Substitutions in a minibinder against a HipA N-terminal subdomain 1 protein

The target was a HipA N-terminal subdomain 1 domain-containing protein from Chryseobacterium, possibly a single domain of it.

Target sequence: MKTKEEQLKIYSAYLPYGLNFQITIGWDNSVIKLDSINCYPSERLILNNNPYYEAKKVKPILYPLDMLTQEIEHEGEKFIPLRKVLEEYHFDLTKMDEKYILSFKEALFEVDMSYKTAQMLLSWHFNIFQLPEDLYINKATLNQKSC

Starting binder sequence: MRIPRRPGSLDPEDGRILAEAMRAVDVGGSDLDAIVQVLIVRVLRENKPRSAEEAERILREEIRNLPRELSEEEIERMIELARRIVRAYYERKQ

Computed backbone of the complex, before any changes:
């Protein structure tokens, strides 16, 4: 359970990247694209407009960080996210073995993450704010079902 | 943007000391600054240097052997940053 300010921080970070969220109340498991965030004087944070959703009644759909080393599909492209991050830092992956790559993965979160890395992970909908499992929907286990 | 740190492979006390050292050095936000920080964590975990001098020596070699192209200016800048962080780290450990 997150405060309004924390929810604003989290959802606003993903706003440019087409984050999806799922309704968690009742039988309706619709998947909705985040389009706008409305901050009213009340304690409520409102996602989208007509229809709108209370942030506390939905969950963002995110990849857990363990998926950094697994193949994902994003916008029609299949790739391993950690490898793409390393390529963006101009590493020659042909000179890196798997143990070396994994050692970088573990260290990556023991330091302050660079803006470039954060943007990439946000764009792929990774759980970079490390929400507990009960506060988000695991994108990796969400089947190809539509809402 | 401040991303929450994940518990890592370093002893928790060593991780706290390293974080303090990095803040004291006022590390920049460039790609190379990020790589230096990651290399330091890796070297501390795997090589377990006994002194700032040993850590610096290992990091100079690691930086020069990074699997990417670096200019001499970039290498020197990374080595200097690594030196400052490890000296701050070992100073706090004693």
């Amino acid at each position: 359970m997150k405060t309004k300010e924390e929810q604003l921080k989290i959802y606003s970070a993903y706003l440019p990247y087409g984050l999806n969220f799922q309704i968690t109340i009742g039988w309706d498991n619709s998947v909705i694209k985040l389009d706008s965030i409305n901050c009213y004087p009340s304690e409520r944070l409102i996602l989208n407009n007509n229809p709108y959703y209370e942030a506390k009644k939905v969950k963002p759909i995110l990849y857990p960080l363990d998926m950094l080393t697994q193949e994902i599909e994003h916008e029609g492209e299949k790739f391993i996210p950690l490898r793409k991050v390393l390529e963006e830092y101009h590493f020659d992956l042909t000179k890196m073995d798997e143990k070396y790559i994994l050692s970088f993965k573990e260290a990556l979160f023991e330091v302050d993450m660079s803006y470039k890395t954060a943007q990439m992970l946000l764009s792929w909908h990774f759980n970079i704010f490390q929400l507990p499992e009960d506060l988000y929907i695991n994108k990796a286990t969400l089947n190809q079902k539509s809402c | 943007m401040r991303i929450p740190r994940r518990p890592g492979s370093l002893d928790p006390e060593d991780g706290r000391i390293l974080a303090e050292a990095m803040r004291a050095v006022d590390v920049g936000g460039s790609d190379l600054d990020a790589i230096v920080q990651v290399l330091i964590v890796r070297v501390l975990r795997e090589n377990k240097p006994r002194s700032a001098e040993e850590a610096e020596r290992i990091l100079r070699e690691e930086i020069r052997n990074l699997p990417r192209e670096l200019s001499e200016e970039e290498i020197e800048r990374m080595i200097e940053l690594a030196r400052r962080i490890v000296r701050a780290y070992y100073e706090r450990k004693q």

All structures and binding outcomes here came from prediction, and none was measured.

1. The first variant carried p.Asn65Trp in binder helix 3, where Asn65 had no stable contact with the target. It was predicted to bind more tightly and became the best design so far. Trp65 made no lasting contact either, so the contacts did not explain the gain.

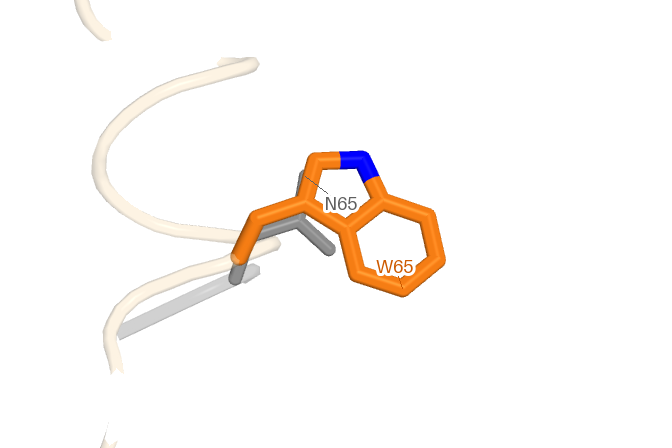
The site of p.Asn65Trp, with the old side chain gray and the new one orange; target residues, blue in close-ups, were too distant to draw. In every panel, a dashed line is a polar contact in that particular model; the description keeps to bonds found in a majority of the models.

2. Next, p.Arg2His and p.Ala34Tyr were added together. Binder loop residue Arg2 had grazed target Lys9 and Phe129, while Ala34 in helix 2 had just reached target Tyr89 and Ser114. The calculation favored the pair, and both were carried forward with Trp65. His2 only brushed target Phe129, with which binder Ile3 lost contact. Tyr34 nestled among target Tyr89, Leu108, Val111, Met113 and Ser114 and hydrogen-bonded to the Leu108 backbone. Filling this largely nonpolar site plausibly helped, though the variant isolated neither substitution.

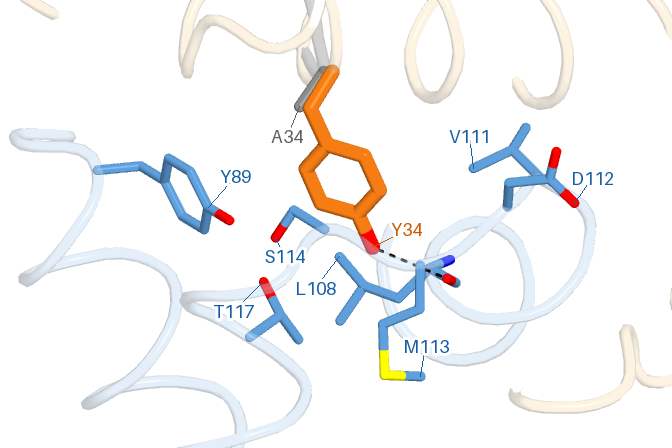
p.Ala34Tyr among target Tyr89, Leu108, Val111, Met113 and Ser114.

3. This variant combined p.Ser9Lys and p.Ile35Lys. Binder loop residue Ser9 had hydrogen-bonded to target Glu110 through backbone and side chain, and Ile35 in helix 2 had rested against target Tyr89 and Phe91. The variant scored far below the best design so far. No reliable binding arrangement emerged, so its contacts were unknown. A charge forced against aromatic rings, disrupted bonds to Glu110, or both could have been responsible.

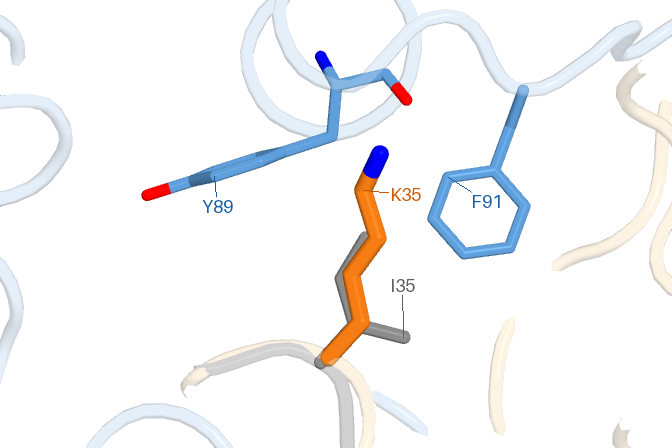
p.Ile35Lys beside target Tyr89 and Phe91, with the variant overlaid on the earlier design's pose.

4. In helix 2, p.Glu46Ile replaced a glutamate that lightly touched target Ser103. It was predicted to diminish binding. Ile46 was equally peripheral; elsewhere, binder Leu10 lost its backbone hydrogen bond to target Glu110, and binder Glu62 gained a hydrogen bond to target Tyr100. A polar residue may have suited this edge better, but the contacts gave no clear reason.

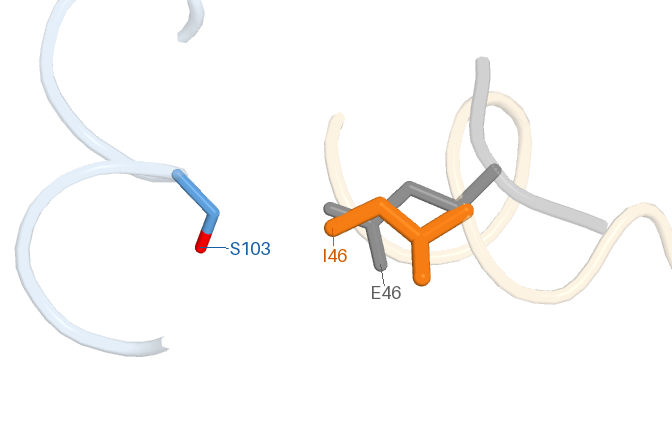
p.Glu46Ile next to target Ser103.

5. The loop substitution p.Arg68Tyr removed an arginine that hydrogen-bonded to the backbone of target Tyr89 and lay against His90. The variant was expected to be a much weaker binder. Tyr68 contacted target Tyr89, His90 and Phe91 without that bond, and binder Leu10 lost its bond to target Glu110. The rigid ring may have altered how the binder sat.

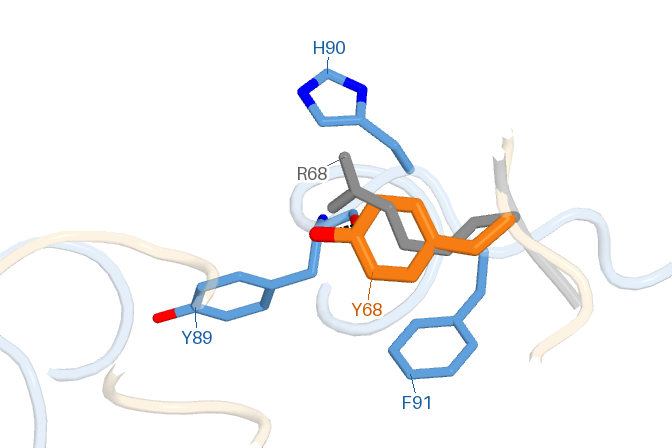
p.Arg68Tyr with target Tyr89, His90 and Phe91.

6. Neighbors in helix 2 changed through p.Arg45Tyr and p.Glu46Leu. Arg45 had hydrogen-bonded to the backbone of target Ser103, a residue Glu46 only skimmed. The calculation strongly disfavored this variant. Tyr45 had no persistent contact, and Leu46 remained marginal. Despite some new contacts elsewhere, binder Arg5 lost its bond to target Glu110, and binder Pro67 lost its hold on target Phe91 and Asp92. The disturbance seemed to spread, and neither substitution could be singled out.

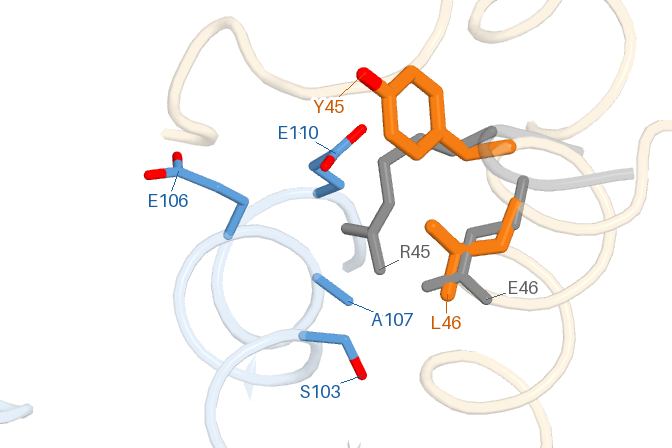
p.Arg45Tyr and p.Glu46Leu near target Ser103, Glu106, Ala107 and Glu110.

7. With p.Tyr34Phe, the binder gave up the hydroxyl that bonded to the backbone of target Leu108. Predicted binding was about the same, and Tyr34 was retained. Phe34 kept the same packing partners, suggesting that the ring mattered more than the hydrogen bond.

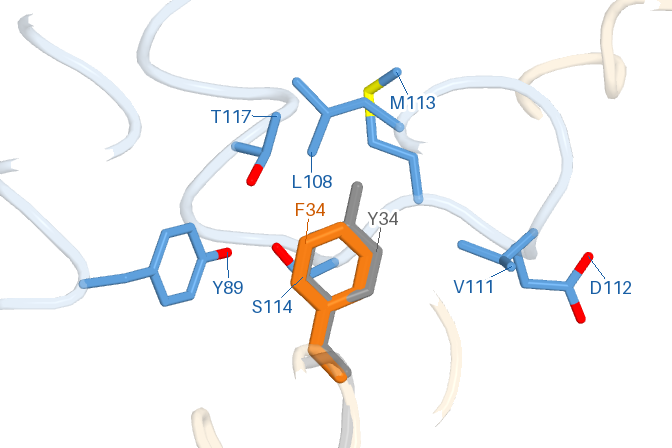
p.Tyr34Phe surrounded by target Tyr89, Leu108, Val111, Met113 and Ser114.

8. The substitution p.Arg42Lys shortened a helix 2 side chain that lay along target Tyr100, Ser103 and Phe104 and hydrogen-bonded to Ser103. The variant scored about level with the best design so far and was not kept. Lys42 preserved the bond and contacted target Ser103, Phe104 and Ala107. Another flexible, positively charged side chain apparently served as well.

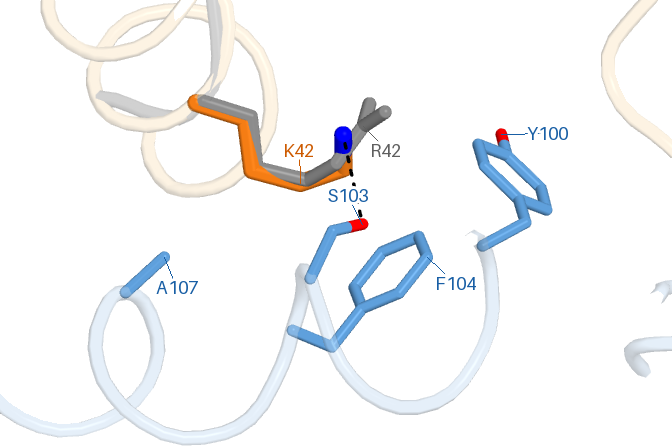
p.Arg42Lys alongside target Tyr100, Ser103, Phe104 and Ala107.

9. In p.Arg68Val, a small branched residue replaced the arginine that engaged target His90 and the Tyr89 backbone. The calculation showed no real preference, so Arg68 stayed. Val68 touched target His90 and Phe91, and binder Pro67 gained contact with target Lys95. The arginine's charge and hydrogen bond thus appeared dispensable, making ring size or shape a likelier explanation for the tyrosine result.

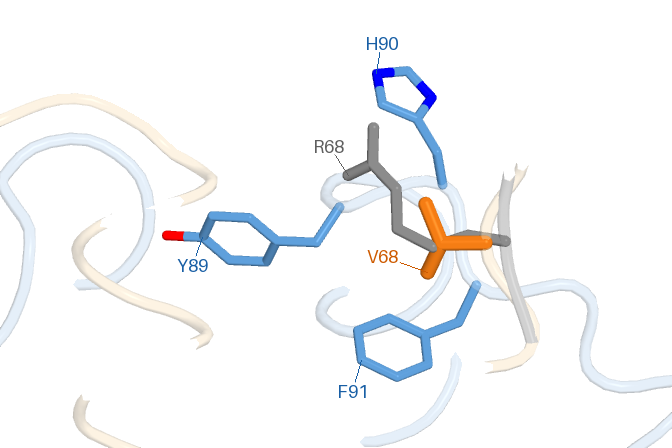
p.Arg68Val beside target Tyr89, His90 and Phe91.

10. The adjacent loop position received p.Pro67Ala. Pro67 had sat against target Phe91, Met96 and Tyr100, with a hydrogen bond joining its backbone to that of target Asp92. The variant was predicted to bind more weakly. Ala67 merely grazed target His90, and binder Leu10, Arg42 and Arg68 lost hydrogen bonds, although binder Ile3 and Tyr34 gained contacts. Proline probably supplied both nonpolar surface and a well-fitting loop shape.

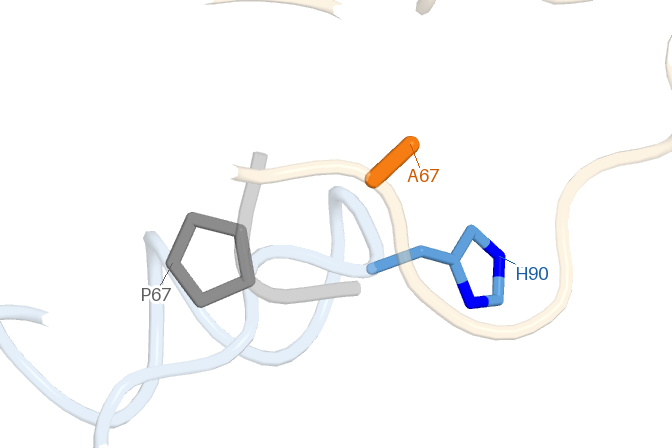
p.Pro67Ala near target His90, with the old binder overlaid on the new pose.

11. Another variant paired p.Arg6Gly with p.Asp31Leu. Binder loop residue Arg6 had contacted target Leu65, Phe109 and Gln130, sharing a backbone hydrogen bond with Phe109. Asp31 in helix 2 had touched target Tyr89 and formed a salt bridge with Lys116. The pair was predicted to diminish binding sharply. Gly6 kept only the backbone bond, and Leu31 only the Tyr89 contact. Lost packing, a floppier loop and the missing charge pair could each have contributed.

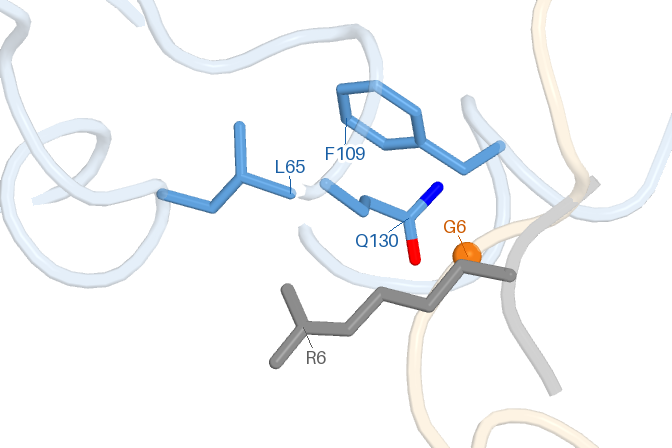
p.Arg6Gly with target Leu65, Phe109 and Gln130.

12. Through p.Arg68Trp, an indole replaced the arginine that met target His90 and the Tyr89 backbone. This variant scored far below the best design so far. Trp68 contacted only target Phe91. Among other shifts, binder Pro67 lost that same phenylalanine, and binder Leu10 lost its bond to target Glu110. Taken with tyrosine and valine, this suggested that a large ring here unsettled the interface.

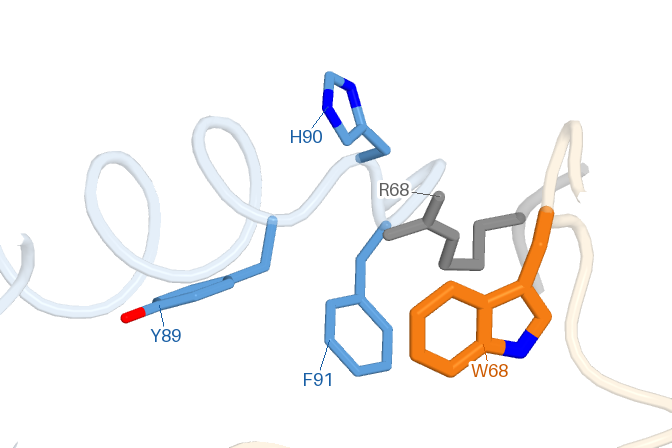
p.Arg68Trp near target Tyr89, His90 and Phe91.

13. The substitutions p.Arg42Phe and p.Arg45Asn removed both helix 2 arginines that hydrogen-bonded to target Ser103; Arg42 had also lain against target Tyr100 and Phe104. A much weaker binder was expected. Phe42 kept the packing without the bond, and Asn45 made no stable contact. Binder Glu46 and Glu62 gained hydrogen bonds, but binder Pro67 parted from target Phe91, Asp92 and Met96. Either substitution might have dislodged that loop.

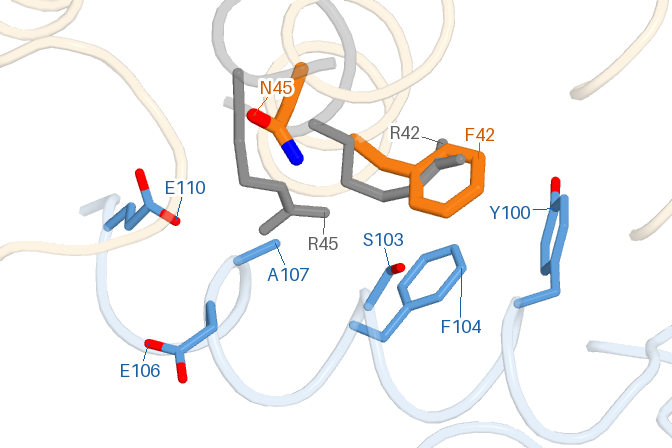
p.Arg42Phe and p.Arg45Asn facing target Tyr100, Ser103, Phe104 and Ala107.

14. Both p.Arg6Pro and p.Pro67Leu fell in binder loops. Arg6 had engaged target Leu65, Phe109 and Gln130, and Pro67 had engaged target Phe91, Asp92, Met96 and Tyr100. The combination was disfavored by the calculation. Pro6 retained only packing with Phe109, and Leu67 only with Phe91. Both backbone hydrogen bonds disappeared, consistent at position 6 with proline's lack of an amide hydrogen. Losses at either site could have mattered.

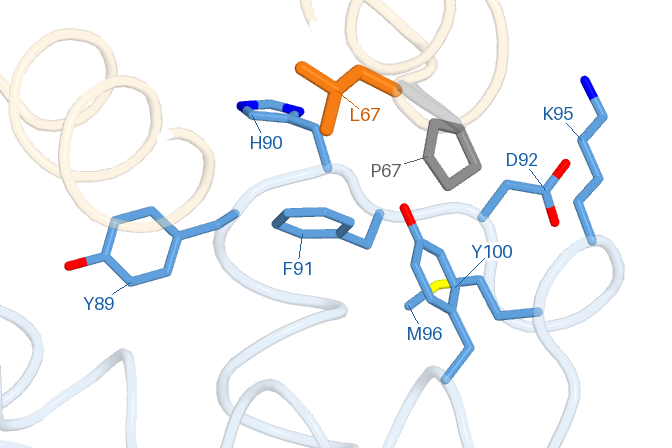
p.Pro67Leu among target Phe91, Asp92, Met96 and Tyr100.

15. On its own, p.Arg42Trp replaced the arginine spanning target Tyr100, Ser103 and Phe104. The variant was predicted to bind far more weakly. Trp42 kept those partners and even a hydrogen bond to Ser103, so local contacts did not explain the drop. Binder Leu10 did lose its bond to target Glu110. Since lysine was tolerated, rigid bulk or loss of positive charge may have been the cause.

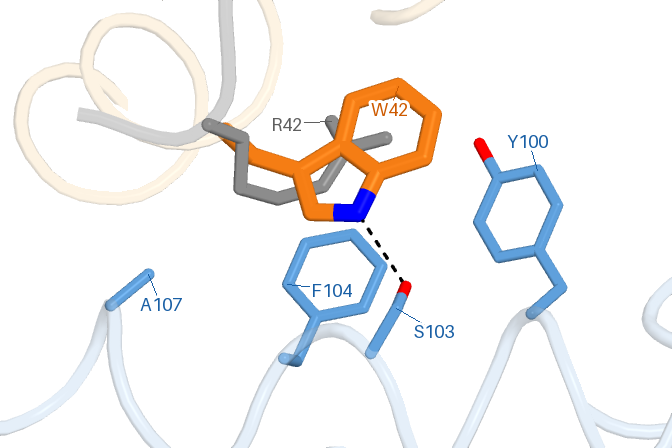
p.Arg42Trp beside target Tyr100, Ser103, Phe104 and Ala107.

16. At the binder's N-terminus, p.Met1Phe changed a residue resting on target Leu122 and Phe129. Expected binding hardly moved, and Met1 was kept. Phe1 contacted target Ala13 instead, hinting that the chain end could settle in different places at little cost.

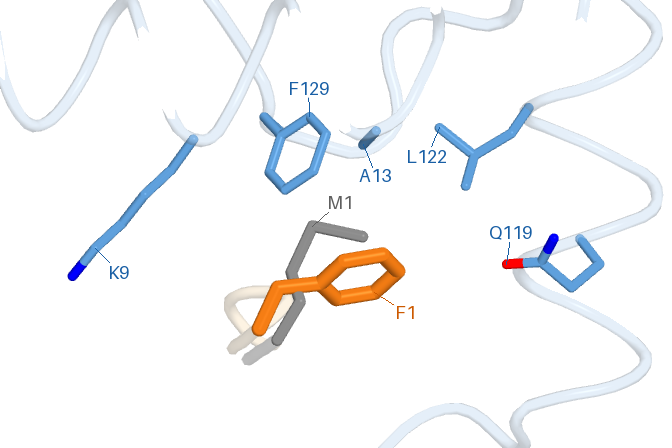
p.Met1Phe with target Ala13, Leu122 and Phe129.

17. The reversion p.His2Arg came with p.Ala88Glu in helix 4. His2 had brushed target Phe129, and Ala88 had no regular target partner. The variant scored about the same as the best design so far and was not adopted. Arg2 formed a salt bridge with target Asp112 and binder Ile3 regained target Phe129, while Glu88 stayed unengaged. Unless Glu88 masked an effect, position 2 mattered little, pointing to Tyr34 as the likelier source of the gain in variant 2.

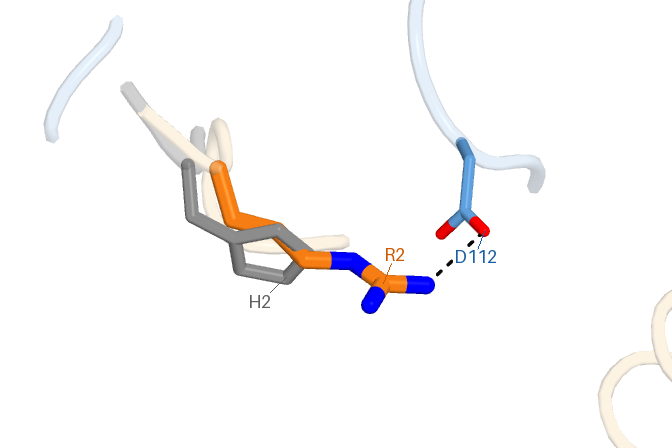
p.His2Arg next to target Asp112.

18. The substitution p.Met1Val shortened the side chain lying against target Leu122 and Phe129. Predicted binding was essentially unchanged, and Met1 remained. Val1 kept both partners, and binder Ile3 also reached Phe129, so a smaller nonpolar residue seemed sufficient.

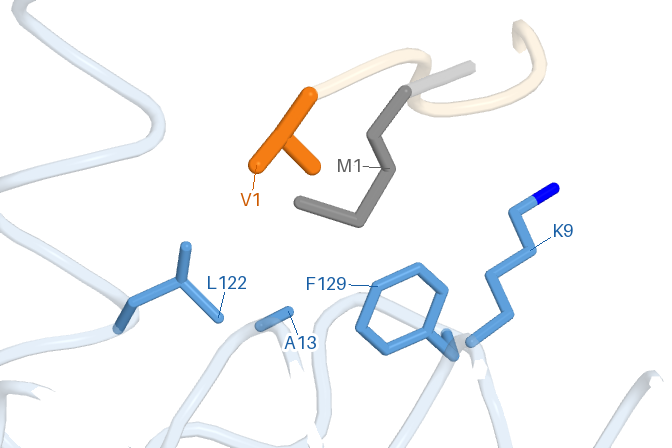
p.Met1Val near target Lys9, Ala13, Leu122 and Phe129.

The best design overall was variant 2, carrying p.Arg2His, p.Ala34Tyr and p.Asn65Trp. It was predicted to bind far more tightly than the starting design, with a confidently modelled interface.

Final binder sequence: MHIPRRPGSLDPEDGRILAEAMRAVDVGGSDLDYIVQVLIVRVLRENKPRSAEEAERILREEIRWLPRELSEEEIERMIELARRIVRAYYERKQ

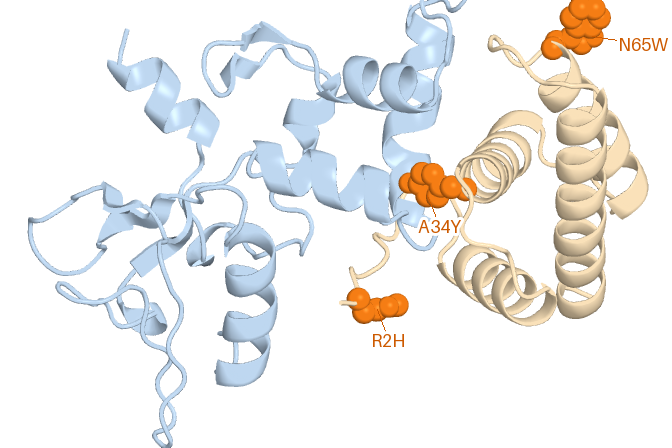
The whole final complex, with the target pale blue, the binder pale orange and side chains differing from the start as orange spheres.

The predictions favored a binder whose helix 2 presented a nonpolar face to target Tyr89, Phe91, Phe104, Ala107, Leu108 and Val111. That face held tyrosine or phenylalanine at binder position 34, alongside Ile35 and the untested Val38, Leu39 and Val41. Binder position 42 suited a flexible, positive arginine or lysine reaching target Ser103. In the binder's later loop, proline was preferred at 67, against target Phe91, Met96 and Tyr100, with arginine or valine at 68. Tryptophan at 65 was favored without an evident contact. The binder's N-terminal loop held target Phe109, Glu110 and Asp112 through Arg5, Arg6, Ser9 and Leu10, while positions 1 and 2 tolerated the changes tried.

The calculations disfavored aromatic rings at binder position 68, tryptophan at 42, alanine at 67 and isoleucine at 46. They also argued for keeping binder Arg6, Ser9, Asp31, Ile35 and Arg45, although these were changed only in paired substitutions, which left their individual contributions uncertain.